The target is a plasmid stabilization protein from the Parcubacteria group, possibly just one domain of it.

Target sequence: MKIIFHRDFHKRYEKMRPSEQKRTDERIRIFQQNRSHPILNNHTLSYPYEGCRSINITGDLRAVFREIAPDVIRFIIAGTHAELYE

Starting nanobody, numbered sequentially along the chain: QVQLVESGGGVVQTGDSLMLSCTVSGHTFSKKAAGWFRQTPRKQREFVAAIGGSSGVAIYGNSVKGRFTVSRDNAKNMVYLRMNSLKPEDTAVYFCAVKKRPILGSFEEEQYDYWGQGTQVTVSS

The two are predicted to dock like this:
């Protein structure tokens, strides 16, 4: 599995609290081993993120991604529910 | 200008332990994600281990999991690889690598922006 990060994902990650950065790295590690792991709550998204999926990081903080080619994942943006939809 | 210098390589026996160090210099690389790769003459460079920039989260290649530990000291700009229970198959040139970004990400060598010159580790049977 190949993972790519969009510039917007990097920008949001760099603004996270240290505990949130740690949880993000842990969840992406779990994702690489098993993208269906229950702790991730990996699910499809609807408008405005059609074609994307989400995994849970901590609290209401989410990582949004899409599969851009077979076994190639692009993490697009991270954010709380408010940041992603409002 | 970023420079990576590995040290601690050498010749050891099967079952021995060894610790590699990587000094990262340059004003732009504190708290960046770092990793270790290894190269044998006949094979492509193999992922060994990586550690997140500020997170301290580690990932390991399957062939070294449980035997190797990656760690870092951000105050000293050092990255370490402790290698326990060494086998002849671990014989390689070991490279330190650093990303421009703090996120751990994946183990793809293409994601690492800066590379050291390598240090030889030889494990005798």
């Amino acid at each position: 599995m190949k993972i790519i990060f969009h510039r917007d994902f990097h920008k949001r990650y760099e603004k996270m609290r240290p505990s949130e950065q740690k949880r993000t790295d842990e969840r992406i590690r779990i994702f690489q081993q098993n993208r269906s792991h229950p702790i991730l709550n990996n699910h499809t998204l609807s408008y405005p993120y059609e074609g994307c999926r989400s995994i849970n990081i901590t609290g209401d903080l989410r990582a949004v991604f899409r599969e851009i080619a077979p076994d190639v994942i692009r993490f697009i943006i991270a954010g709380t529910h408010a940041e992603l939809y409002e | 200008q970023v420079q990576l210098v590995e040290s601690g390589g050498g010749v050891v026996q099967t079952g021995d332990s060894l610790m590699l160090s990587c000094t990262v210099s340059g004003h732009t690389f504190s708290k960046k994600a770092a990793g270790w790769f290894r190269q044998t003459p006949r094979k492509q460079r193999e992922f060994v281990a990586a550690i997140g920039g500020s997170s301290g989260v580690a990932i390991y290649g399957n062939s070294v999991k449980g035997r190797f530990t990656v760690s870092r000291d951000n105050a000293k700009n050092m990255v370490y690889l402790r290698m326990n229970s060494l086998k002849p198959e671990d014989t390689a040139v070991y490279f330190c690598a650093v990303k421009k970004r703090p996120i751990l990400g994946s183990f793809e060598e293409e994601q690492y922006d800066y590379w050291g010159q390598g240090t030889q580790v030889t494990v005798s049977s």

All structures and binding outcomes described here were predicted by computation, and none was measured.

Trial 1 made the replacement P102L in the binder's CDR3, where the proline had rested against Y13 and E14 on a helix of the target. With this change, predicted binding stayed put relative to the parent, meaning the best design so far. Leucine lay against the same residues, while binder V57 lost touch with target K22. Either nonpolar side chain apparently could cover this patch, and the starting design remained the parent.

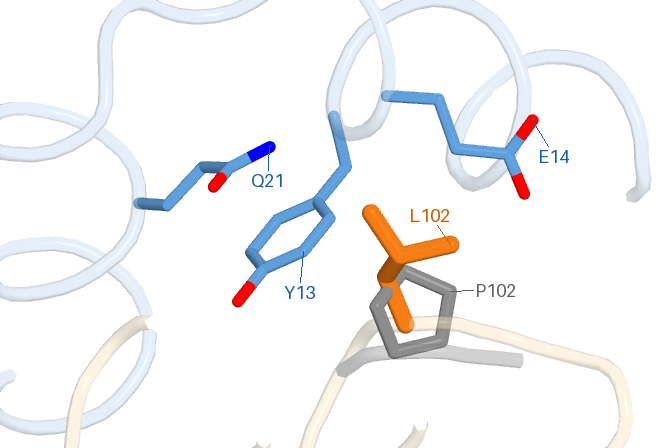
P102L beside target Y13, E14 and Q21, with the old side chain in gray, the new one in orange and the target's residues in blue. Only one of the repeated predictions is pictured each time, with dashes for its possible hydrogen bonds; the discussion ignores those that don't recur across predictions.

Trial 2 tested G105L, at a CDR3 glycine that had only grazed target F5 and Q32. Introducing it lowered predicted binding, and it was not kept. The leucine made little contact of its own, brushing F5 and D25. Binder F107 gained contact with target Q32, but binder S106 left target I3 and binder V57 left target K22. The added bulk seemed to shift the loop without finding a pocket to fill.

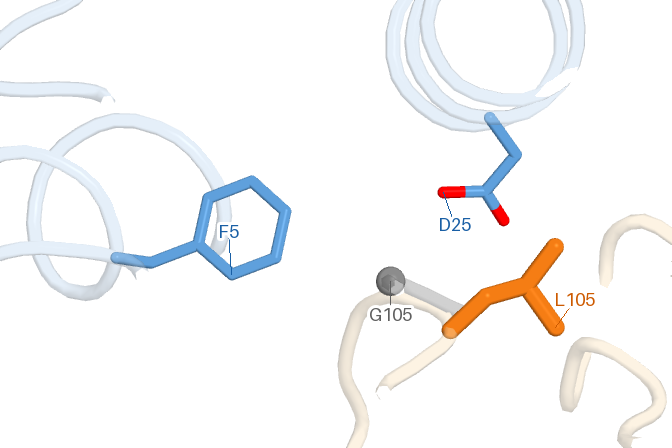
G105L with target F5 and D25.

Trial 3 made L104Y in CDR3, where the leucine had lain against target D25. Predicted binding, given this replacement, dropped steeply. The variant could not be placed reliably on the target, so its contacts were unknown. Tyrosine is longer, stiffer and more polar at its tip than leucine, and may not have fitted the available space.

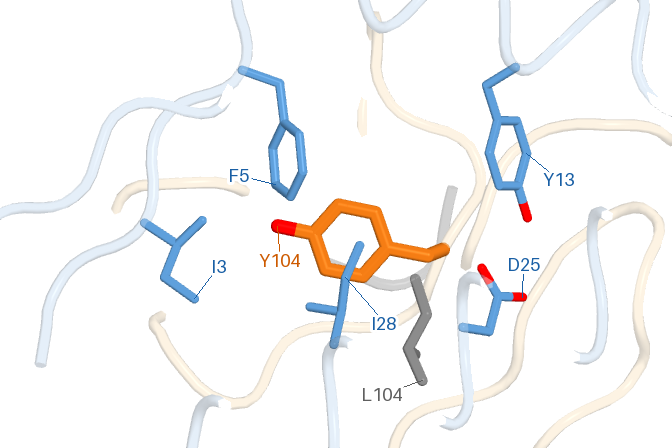
L104Y among target I3, F5, Y13, D25 and I28.

Trial 4 tested R101N. This CDR3 arginine had leaned on target H10 and formed a salt bridge with E14, one helical turn further along. The R101N variant was predicted to bind less well than the parent. Asparagine kept the H10 contact but, being short and neutral, could not make the salt bridge. Losing that charge pair was the likely cost.

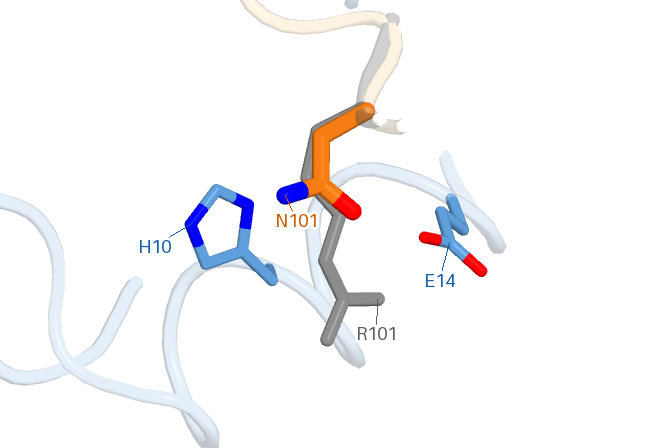
R101N with target H10 and E14.

Trial 5 made R101G, replacing the same arginine that had engaged target H10 and E14. With glycine there, predicted binding went down sharply, and no dependable arrangement of the complex emerged. Glycine offers neither a charge for E14 nor a side chain to set against H10, and it can loosen a loop. Any of these might explain why it fared worse than asparagine had.

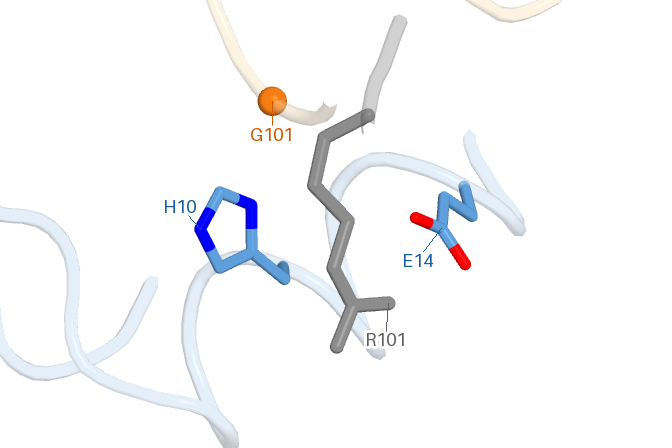
R101G laid onto the parent's pose, with target H10 and E14.

Trial 6 tested V57T in CDR2. The valine had nestled among K22, D25, E26 and R29 on the target's second helix. Introducing threonine reduced predicted binding. Of those neighbors it retained only D25, while the backbone of binder A58 lost its hydrogen bond to target R29 and binder S106 lost contact with target I3. Threonine has nearly the shape of valine but trades a methyl for a hydroxyl. The result suggested that this site, although ringed by charged residues, favored a nonpolar group against the carbon portions of their side chains.

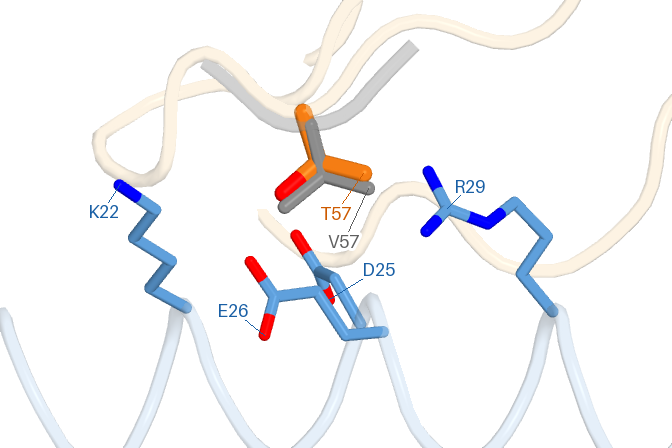
V57T with target K22, D25, E26 and R29.

Trial 7 made S54K, at a CDR2 serine that had hydrogen bonded to target Q21. Binding with this replacement was predicted to fall, so the starting design was still the parent. Lysine lay against Q21 without the hydrogen bond and formed no salt bridge in exchange. A long, flexible side chain probably paid for being confined there and got little back.

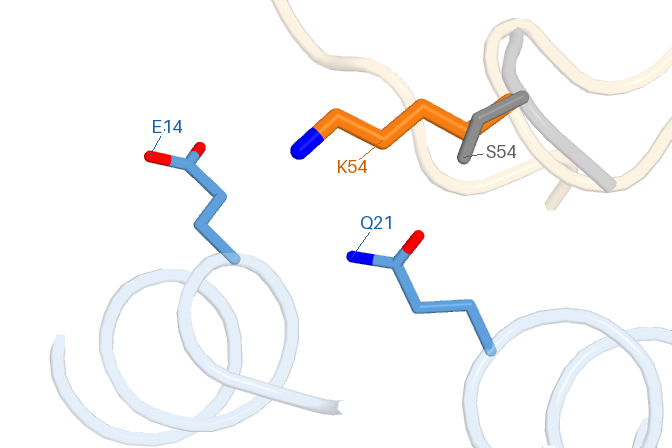
S54K with target E14 and Q21.

Trial 8 combined A33P, S54T and P102L. In the binder, A33 of CDR1 had made no lasting contact with the target, S54 had hydrogen bonded to target Q21, and P102 had rested on target Y13 and E14. This variant was predicted to bind far better and became the parent, carrying all three replacements forward.

P33 also stayed clear of the target. T54 gave up the Q21 hydrogen bond and settled against target P18, L102 covered Y13 and E14, and binder V57 lost contact with target K22. Threonine's extra methyl may have suited the nonpolar ring of P18, and proline may have stiffened the base of CDR1. P102L alone had made little difference, which pointed toward the other replacements or the combination, but no single one could be credited.

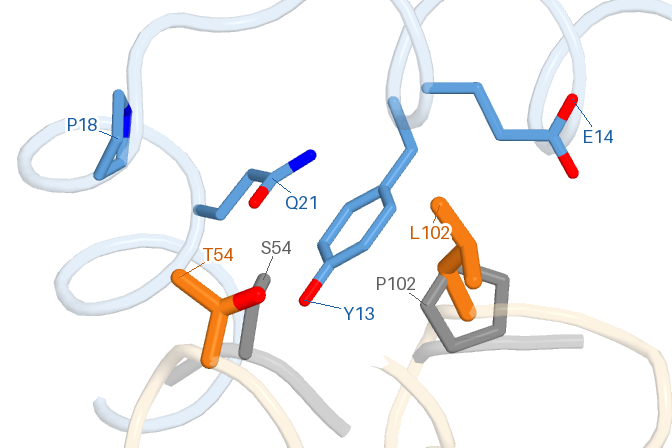
P102L and S54T with target Y13, E14, P18 and Q21.

Trial 9 tested R101S in the new parent, where the arginine still contacted target H10 and paired with E14. With serine in its place, predicted binding went down, and the parent was retained. Serine scarcely reached H10 and made no salt bridge. Binder I103 picked up contact with H10 and the backbone of binder G105 hydrogen bonded to target Q32, but the backbone of binder L104 lost a hydrogen bond to target D25. Asparagine, glycine and serine had now all fallen short, consistent with a need for arginine's reach and positive charge.

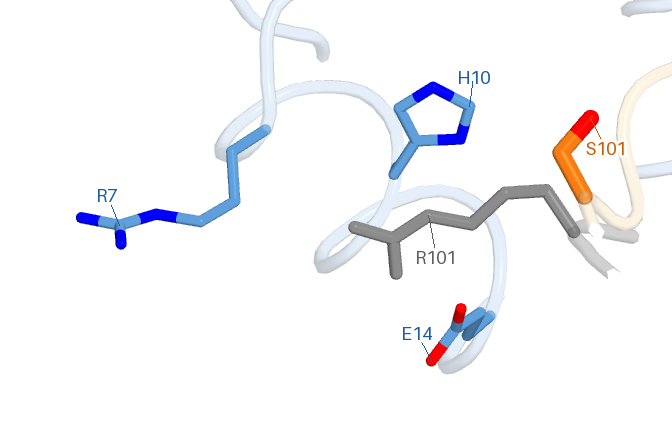
R101S with target R7, H10 and E14.

Trial 10 made G105K, at the glycine that in this parent lightly brushed target F5, I28 and Q32. Introducing lysine greatly lowered predicted binding and left the binding mode unresolved. Taken with G105L, this suggested that the loop had little room for a large side chain here, or needed glycine's backbone freedom. A charge beside the hydrophobic F5 and I28 may have added to the penalty.

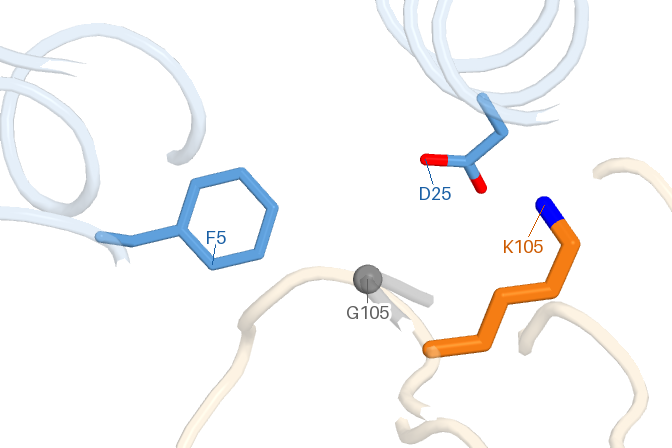
G105K laid onto the parent's pose, with target F5 and D25.

Trial 11 tested S106L in CDR3, where the serine had sat against I3 on the target's first strand. Predicted binding, given this replacement, dropped a long way, and no trustworthy complex was obtained. Leucine next to isoleucine might look like a natural hydrophobic match, but such a match needs space, and this stretch of loop probably lay too close to the target to provide it.

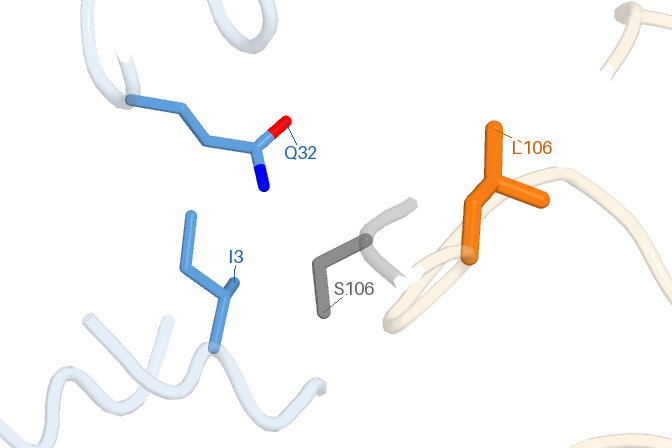
S106L laid onto the parent's pose, with target I3 and Q32.

Trial 12 combined I103V, L104S and S106I in CDR3. Binder I103 had sat against the aromatic cluster of target F5, F9 and Y13. L104 had contacted target D25 and hydrogen bonded to it through the backbone, and S106 had touched target I3. The variant was predicted to bind much worse, with no convincing placement on the target. It removed hydrophobic surface at 103 and 104 while adding bulk at 106. Each was a plausible cause, and the trial could not separate them.

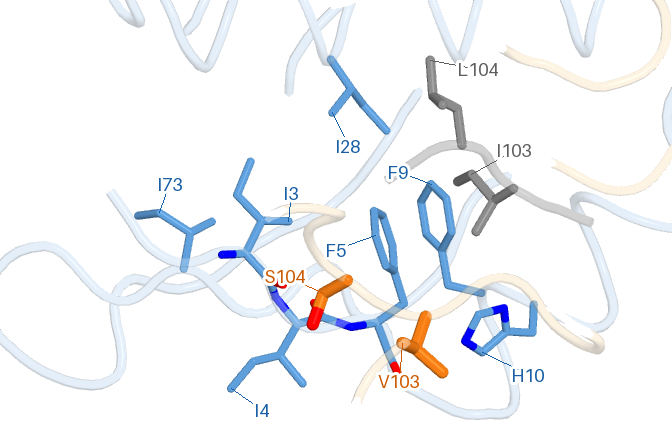
I103V and L104S laid onto the parent's pose, with target residues including I3, F5, F9 and I28.

Trial 13 made S55I in CDR2. The serine had fitted against target K22 and D25 and hydrogen bonded to D25. With isoleucine there, predicted binding went down steeply, and the position of the binder became uncertain. Isoleucine has no hydroxyl to offer the aspartate, and its branched side chain could have crowded the helix.

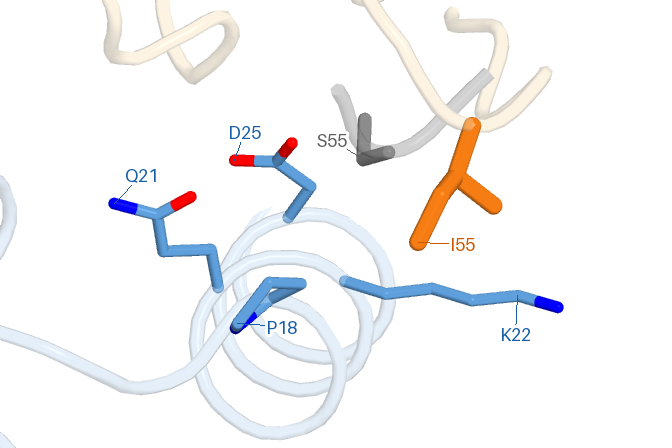
S55I with target P18, Q21, K22 and D25.

Trial 14 tested K32Q in the binder's CDR1, at a lysine with no persistent contact with the target. Introducing it raised predicted binding, and the variant became the parent. The glutamine made no lasting contact either, but binder S106 gained a hydrogen bond to the target's own Q32, and binder E108 gained one to the backbone of target I3. The effect was presumably indirect. Removing a positive charge may have helped CDR3 settle, or eased repulsion from a target rich in lysine and arginine, though the contacts did not establish the cause.

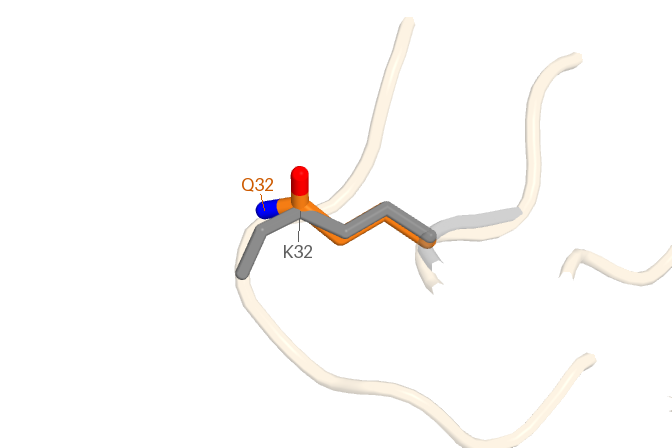
K32Q in the binder, with no target residue near enough to be drawn.

Trial 15 combined S55Q, S106L and F107Y. Binder S55 had contacted target K22 and hydrogen bonded to D25, S106 had hydrogen bonded to target Q32, and F107 in CDR3 had made no consistent contact. Predicted binding for this combination dropped sharply, and the complex could not be modelled with confidence. S106L alone had caused a similar fall in the previous parent and might have been enough here, so little could be concluded about S55Q or F107Y.

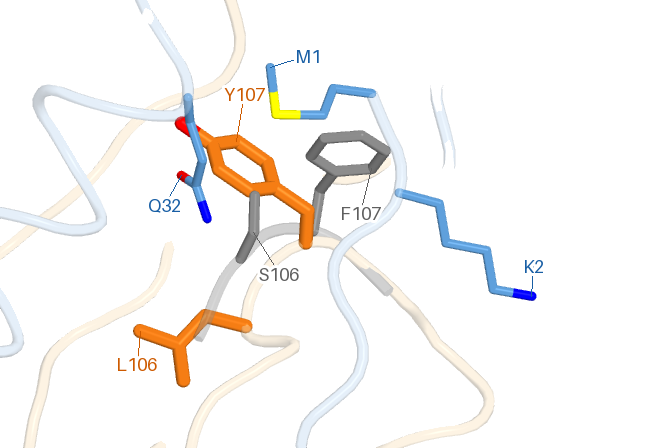
F107Y and S106L laid onto the parent's pose, with target M1, K2 and Q32.

Trial 16 made S106G, replacing the serine that hydrogen bonded to target Q32. The S106G variant was predicted to bind better, and the replacement was kept. Glycine only skimmed Q32, so its own contacts did not explain the gain. In the resulting complex, binder F107 lay against target Q32 and binder E110 formed a salt bridge with target K2. A smaller, more flexible residue may have let its neighbors seat better, which would also fit the poor showing of every variant with leucine or isoleucine at 106.

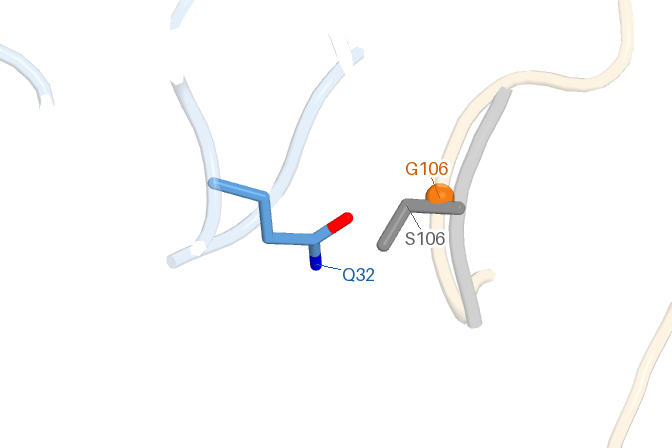
S106G with target Q32.

This design was the best overall, carrying K32Q, A33P, S54T, P102L and S106G. It was predicted to bind far better than the starting nanobody, with a confidently modelled interface.

Final sequence: QVQLVESGGGVVQTGDSLMLSCTVSGHTFSKQPAGWFRQTPRKQREFVAAIGGTSGVAIYGNSVKGRFTVSRDNAKNMVYLRMNSLKPEDTAVYFCAVKKRLILGGFEEEQYDYWGQGTQVTVSS

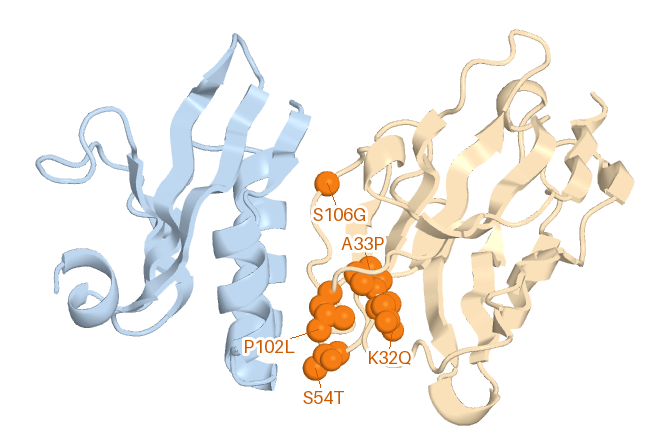
The whole final complex, with the target in pale blue, the binder in pale orange and the side chains that differ from the start as orange spheres.

For this target, the predictions favored a CDR3 with a long, positive side chain at 101 to pair with target E14, followed by nonpolar residues: leucine or proline at 102 over target Y13, isoleucine at 103 against target F5, F9 and Y13, and leucine at 104 beside target D25. Position 103 was never varied alone, so its role was inferred mainly from contacts. Glycine was preferred at both 105 and 106. Beyond them, binder E108 and Q111 hydrogen bonded to the backbone of target I3 and binder E110 paired with target K2, though none was tested by replacement.

In CDR2, the predictions favored a small hydroxyl side chain at 55 for target D25 and nonpolar valine at 57, with binder A58 and I59 engaging target R29. Threonine at 54, against target P18, and proline at 33 were supported only as part of a combination, whereas glutamine at binder position 32 helped on its own without a lasting contact. The choices they disfavored were short, neutral residues at 101, tyrosine at 104, bulk at 105 or 106, lysine at 54, isoleucine at 55 and polar threonine at 57.